Interviewer: One arginine on a strand of this target, a molluscan CS domain-containing protein, comes directly after three acidic residues, and our nanobody is modelled against it.

The target sequence: MATNVITPSYACDEKKKDGFVRVIVGIRNLTTTRKGIKLVKKPDNAEVNVTFEESSLSLIVTGKQKGELKGKTFELKIKKLPHEINSTKSYYEVDEDRVLLFLKKNEDKSWYPELESGLETAEEEEEDQGGGKG

The starting nanobody: QVQLVESGGGVVQPGRSLRLSCAASGFSFELYPMGWYRQAPGKQRELVASISTSGRRTNYADSVKGRFTISRDNSKNTMYLQMNSLKPEDTAVYYCATGSDDGGFDGDYWGQGTQVTVSS

A model of the two together, with the target as the first chain:
């Protein structure tokens, strides 16, 4: 295994688009080019793969064989989101140095205060931390 | 808590320079494009300059191109605006804010503003 796996930092908010949680994932040195008639940004030095499910998500960014991301893989996996999402209406966008995930909420309610703790990694599950509800 | 704190405003004569700073805390500054906005009395708030997350891309309002320079230092969580050749029409309250690298108006987090007054 020569691949370097990096867990990226991220931030969350609910202010950008009604009914969505935006997850801003830092992918240092990711570059983009605009393509198509609408000039949509596409990654040009990495492959971006995103999977949305009802209570989970997976983001994998794999550097291409040429460029600043060669040999690097960024991986963000959330095994249990704070609340359920509509996977078919969730989507992502790519920007310089970051990937934006837009999680379509199934219920019209805020994910705060849960978002203050982040989205939880695969190793930390919210339901087993009863002390935090005291 | 999120904070954006502007500094460096003041009263100056036409043709002089000022350098504004925006100190950020309470959020992951390096993950956000940023902008400087201004609002003159009786006018709507307008974008002056914007900068991408890494600083590689900048945009300027036509009225300030060639005179103002936006920059950022992500290691210090700080954004700057160098304002040269100031004119009376640059008089405004200047705000730092999270923005769009396309020059759009984001509005998620804002500072309280710093006054810049250019008069003889």
């Amino acid at each position: 295994m020569a691949t370097n796996v990096i867990t990226p930092s991220y931030a969350c908010d609910e202010k950008k688009k009604d009914g969505f949680v935006r997850v801003i994932v830092g992918i240092r040195n990711l570059t983009t080019t605009r393509k198509g008639i609408k000039l949509v940004k596409k990654p040009d030095n990495a492959e971006v793969n995103v999977t949305f499910e009802e209570s989970s998500l997976s983001l994998i960014v794999t550097g291409k064989q040429k460029g600043e991301l060669k040999g690097k893989t960024f991986e963000l996996k959330i095994k249990k989101l704070p609340h359920e999402i509509n996977s078919t209406k969730s989507y992502y966008e790519v920007d310089e140095d970051r990937v934006l995930l837009f999680l379509k909420k199934n219920e019209d309610k805020s994910w705060y205060p849960e978002l203050e703790s982040g989205l939880e990694t695969a190793e930390e599950e919210e339901e087993d931390q009863g002390g935090g509800k005291g | 808590q999120v904070q954006l704190v502007e500094s460096g405003g003041g009263v100056v004569q036409p043709g002089r320079s000022l350098r504004l700073s925006c100190a950020a805390s309470g959020f992951s500054f390096e993950l956000y494009p940023m902008g400087w906005y201004r609002q003159a009395p009786g006018k709507q708030r307008e974008l002056v300059a914007s900068i991408s997350t890494s600083g590689r891309r900048t945009n300027y309002a036509d009225s300030v191109k060639g005179r103002f320079t936006i920059s950022r230092d992500n290691s210090k969580n700080t954004m700057y605006l160098q304002m040269n050749s100031l004119k009376p029409e640059d008089t405004a309250v200047y705000y730092c804010a999270t923005g769009s690298d396309d020059g759009g108006f984001d509005g998620d987090y804002w500072g309280q503003g710093t006054q810049v007054t250019v008069s003889s």

How do they meet?

Designer: Numbering each chain sequentially, that arginine is Arg98. Binder Leu31 makes a backbone hydrogen bond to it and rests on target Tyr10. CDR2 faces the target's acidic Glu96 and Asp97, while CDR3 aspartates pair with basic residues. All structures and binding effects here are computed predictions, not experimental findings.

Interviewer: Call the best design so far the template. Does T53E/D108E show enhanced affinity over it?

Designer: No, predicted affinity is greatly diminished. Binder Thr53 loses its place against target Glu96 and Arg98, and binder Asp108 its bridge to target Arg22, as no reliable pose emerges. Repulsion between Glu53 and the target's acidic loop is plausible, but this pair cannot assign blame.

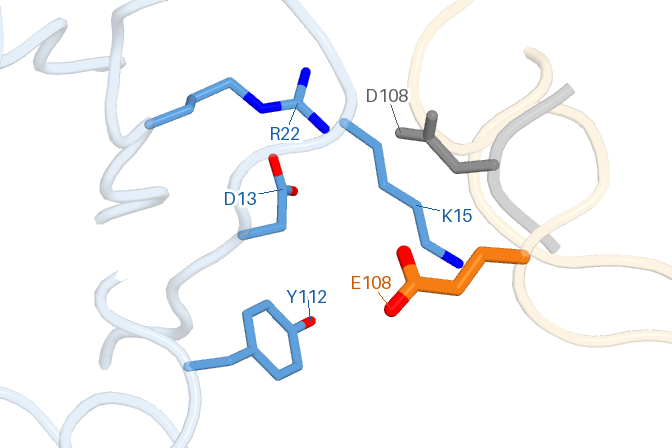
D108E near target Asp13, Lys15 and Arg22, with the old side chain gray, the new orange and target residues blue. Each close-up shows one of several predicted models, with close polar atoms joined by dashes; only those that persist from model to model count as bonds in the text.

Interviewer: Classify S100D/D108E: enhancing, neutral or detrimental?

Designer: Enhancing, by prediction, and it becomes the template. In CDR3, position 100 has no stable contact either way. Glu108 lies against target Asp13 and Lys15, while the Arg22 salt bridge passes to binder Asp106. Neither mutation earns sole credit, but T53E now looks responsible for the previous loss.

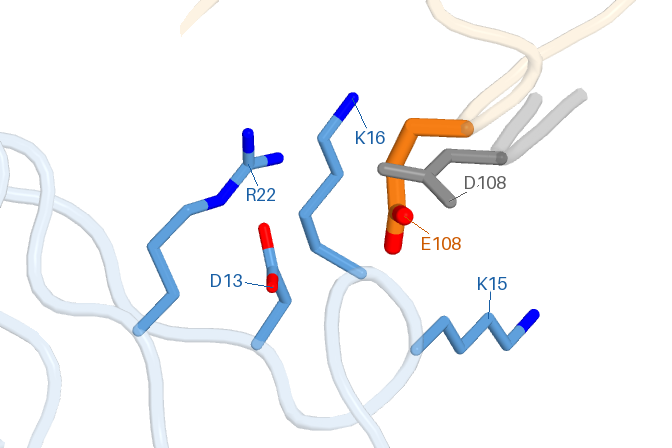
D108E with target Asp13, Lys15, Lys16 and Arg22.

Interviewer: Does S28T cost us any binding?

Designer: No cost; predicted binding holds, and the template stays. This CDR1 serine only grazes target Ala11, and threonine merely brushes Tyr10 as well.

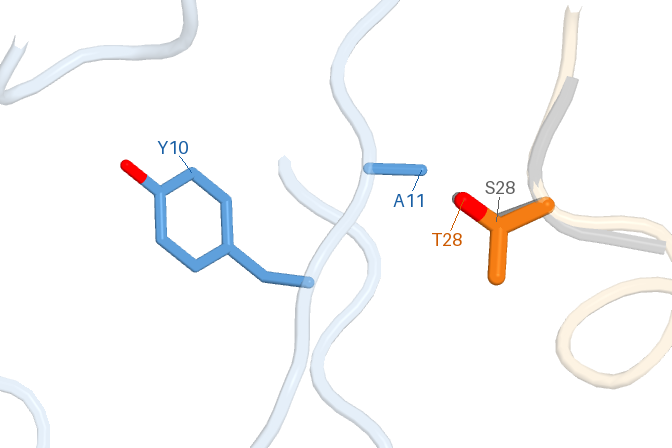
S28T beside target Tyr10 and Ala11.

Interviewer: True or false: T53P makes a weaker binder.

Designer: False, it is predicted to bind more strongly and is carried forward. Threonine's hydrogen bond to target Asp97 gives way to proline packing, and binder Ser54 gains a backbone hydrogen bond to that aspartate. Proline's rigid ring may hold CDR2 in a suitable shape.

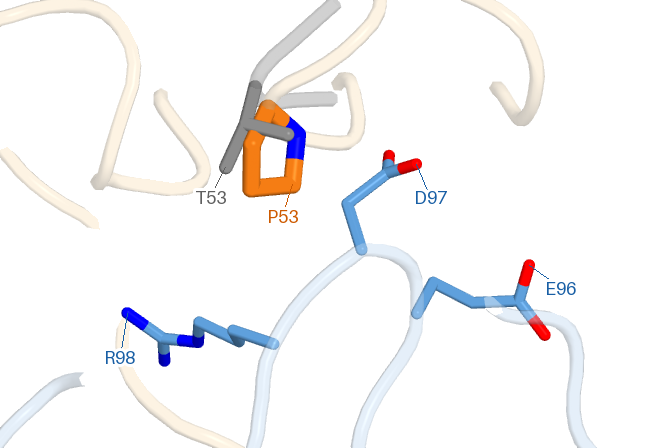
T53P with target Glu96, Asp97 and Arg98.

Interviewer: What does D101Y do to affinity?

Designer: Raises it in the model, so it joins the template. Binder Asp101 has a backbone hydrogen bond to target Lys41 but sits near the target's Glu93 and Asp95. Tyrosine lies against Asp95 instead, probably relieving repulsion. Binder Asp100 also gains a salt bridge to target Arg22, and binder Ser52 a hydrogen bond to target Asp97.

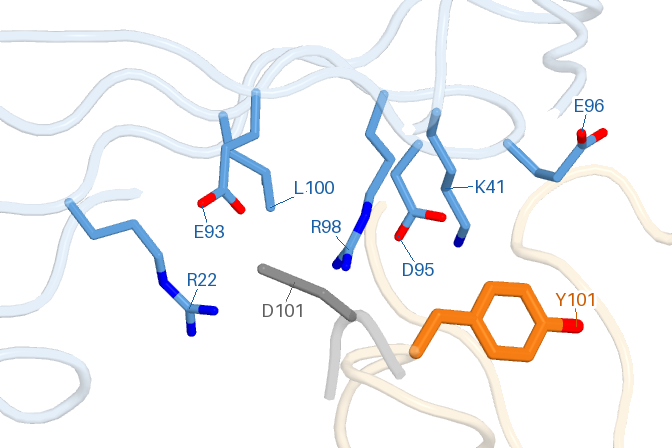
D101Y among target Lys41, Glu93 and Asp95.

Interviewer: Is P53E an upgrade?

Designer: No, a large predicted downgrade, so proline stays. Its packing against target Asp97 and Arg98 is replaced by no dependable pose. With Glu53 now isolated, the likely reading is that the acidic loop rejects another negative charge here.

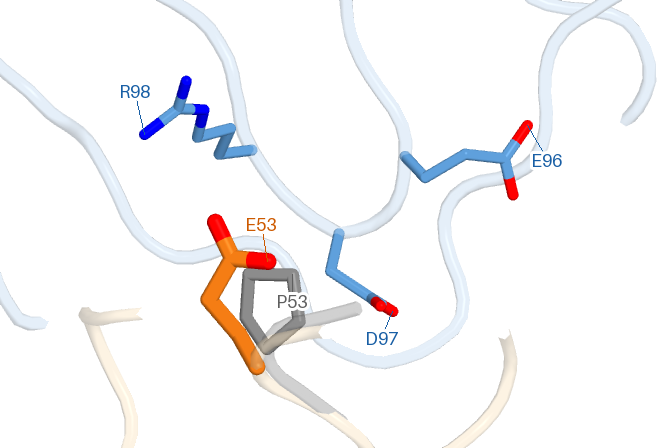
P53E with target Glu96, Asp97 and Arg98.

Interviewer: Does S28T enhance affinity on this newer template?

Designer: No, computed affinity is comparable, and we keep serine. Neither side chain holds a lasting contact with the target.

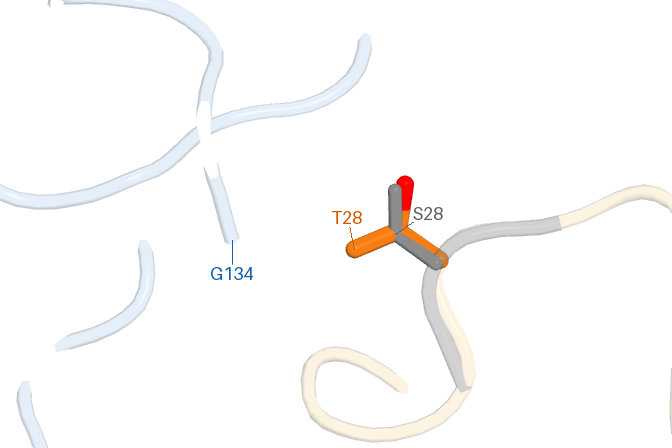
S28T with target Gly134.

Interviewer: How would you classify L31S/R56N/D100S?

Designer: Strongly detrimental in the prediction, and not kept. In the template, Leu31 covers target Tyr10 and Ala11, Arg56 pairs with target Glu68, and Asp100 bridges target Arg22 and Arg98. Removing that hydrophobic side chain and both charges leaves no credible pose, and their shares cannot be separated.

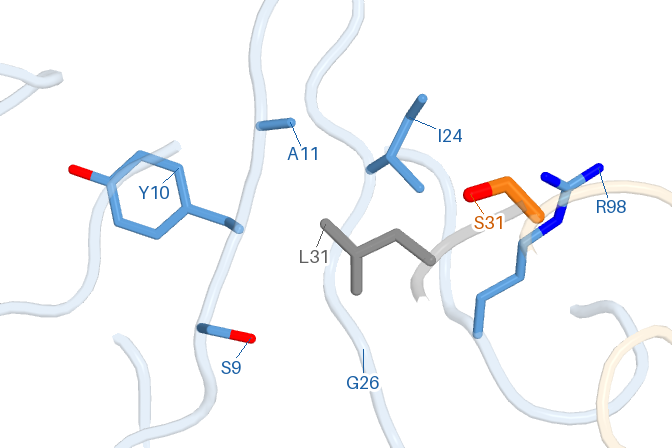
L31S near target Tyr10, Ala11 and Arg98.

Interviewer: Does E108A cost us anything?

Designer: Yes, much predicted binding is lost, so Glu108 stays. It only skims target Lys15, and alanine holds no contact, which hardly explains the size of the drop. Binder Ser52 does lose its hydrogen bond to target Asp97, so the effect may be indirect.

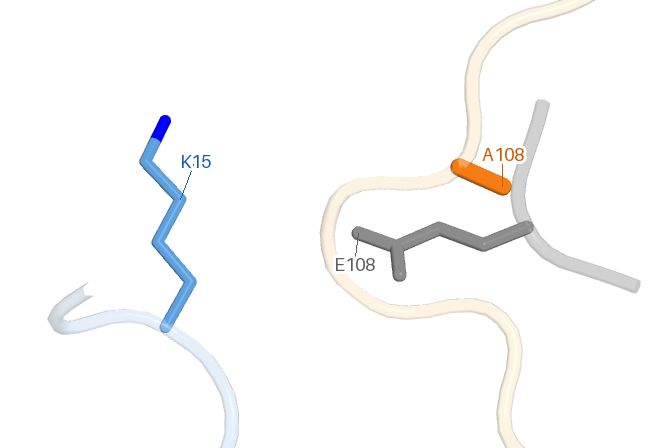
E108A beside target Lys15.

Interviewer: True or false: R56G/R57Y/D106K weakens binding.

Designer: False, modelled binding strengthens, making this the template. Gly56 gives up arginine's contacts with target Thr31 and Glu68. Tyr57 still leans on target Glu96, without arginine's salt bridge, and binder position 106 has no steady partner before or after. These contacts do not explain the gain.

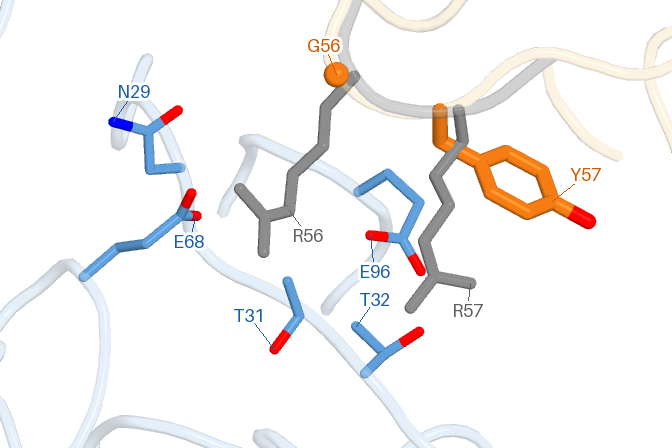
R56G/R57Y with target Thr31, Glu68 and Glu96.

Interviewer: What does Y32W/Y101N do to affinity?

Designer: Lowers it sharply, by prediction, and the template stands. Trp32 meets target Ile24 as tyrosine does. Asn101 trades packing against target Asp95 for a backbone hydrogen bond to Lys41, and binder Asp102 approaches the like charge of target Glu93. Added bulk at 32 or the missing ring at 101 could be responsible.

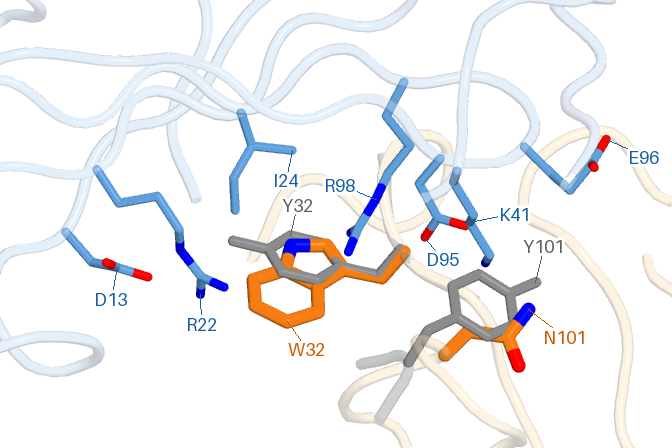
Y32W/Y101N with target Ile24, Lys41 and Asp95.

Interviewer: Is G103A/Y109W an upgrade?

Designer: No, a predicted downgrade, which we leave behind. Both CDR3 positions lose faint contacts, Gly103 with target Arg34 and Tyr109 with target Lys15, although binder Pro33 gains packing against Arg98. The loop may need glycine's flexibility, but neither mutation is isolated.

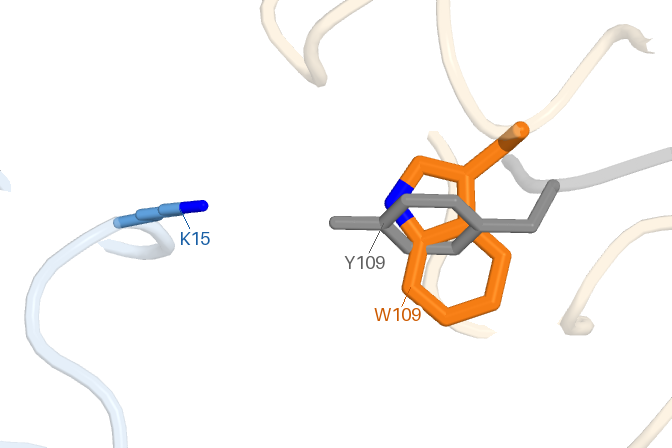
Y109W near target Lys15.

Interviewer: Does Y57R show enhanced affinity?

Designer: No, expected affinity is comparable, so Tyr57 remains. A salt bridge to target Glu96 seems to serve about as well as ring packing. That suggests the earlier triple mutation owes its gain more to R56G, D106K or both.

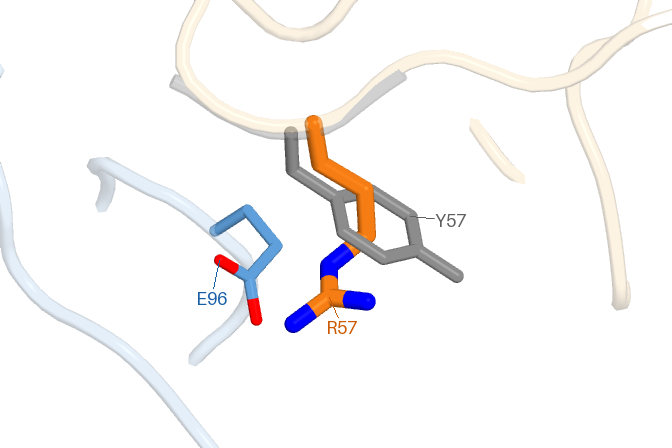
Y57R beside target Glu96.

Interviewer: Is L31K enhancing, neutral or detrimental?

Designer: Severely detrimental in the model, so leucine stays. Leucine nestles against target Tyr10 and Ala11, whereas the lysine design finds no trustworthy pose. Burying a charge on that patch, near Arg98, is probably costly.

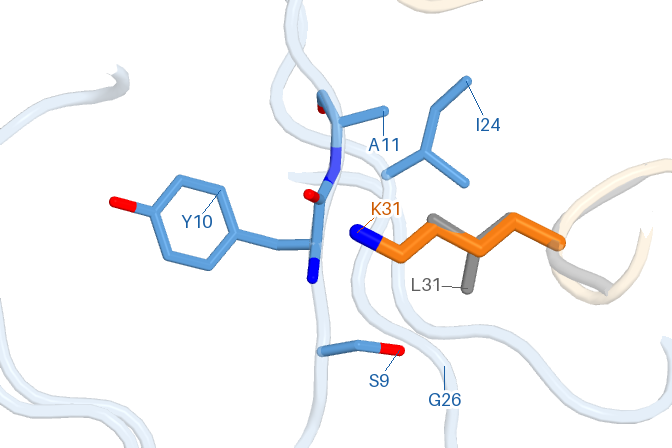
L31K laid onto the earlier design's pose, with target Tyr10, Ala11 and Ile24.

Interviewer: Does E30K cost us binding?

Designer: Yes, the predicted loss is large, and Glu30 is retained. This CDR1 glutamate scarcely reaches target Ser9, yet lysine leaves no convincing pose. The contact cannot explain that, though charge reversal near a site rich in basic residues might.

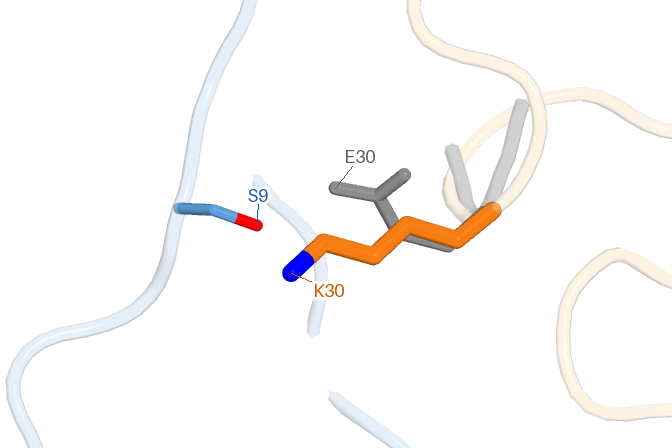
E30K laid onto the earlier design's pose, with target Ser9.

Interviewer: Which design is best overall?

Designer: The one carrying T53P/R56G/R57Y/S100D/D101Y/D106K/D108E. It is predicted to bind far better than the start, with a confidently modelled interface.

Its sequence: QVQLVESGGGVVQPGRSLRLSCAASGFSFELYPMGWYRQAPGKQRELVASISPSGGYTNYADSVKGRFTISRDNSKNTMYLQMNSLKPEDTAVYYCATGDYDGGFKGEYWGQGTQVTVSS

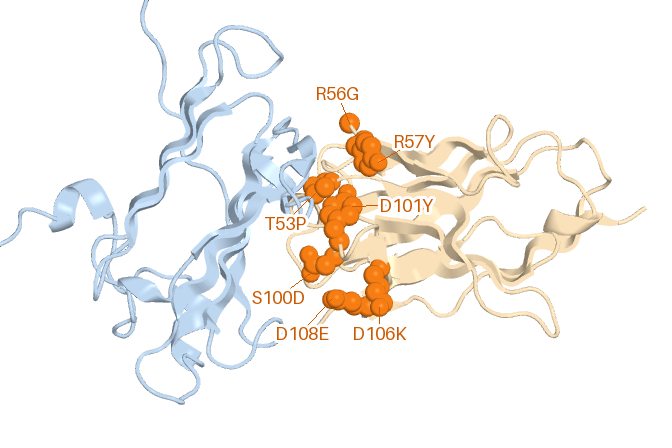
The whole final complex, target pale blue and binder pale orange, with side chains that differ from the start as orange spheres.

Interviewer: So what does this target want from a binder?

Designer: In CDR1, the predictions favor hydrophobic Leu31 on target Tyr10 and Ala11, with its backbone bonded to Arg98, and Tyr32 on target Ile24. In CDR2, they favor Pro53 against target Asp97 and Arg98, flanked by Ser52 and Ser54, whose small polar side chains can hydrogen-bond to Asp97. Either tyrosine or arginine at 57 suits target Glu96.

In CDR3, they favor acids where the target is basic: Asp100 pairs with target Lys16, Arg22 and Arg98, and Glu108 with Lys16. Beside target Asp95, they prefer an uncharged aromatic ring at 101.

Binder position 28 accepts serine or threonine. The predictions argue against glutamate at 53, lysine at 30 or 31, and alanine at 108. Glu30 and Glu108 also show that a residue with only faint contacts is not necessarily safe to replace.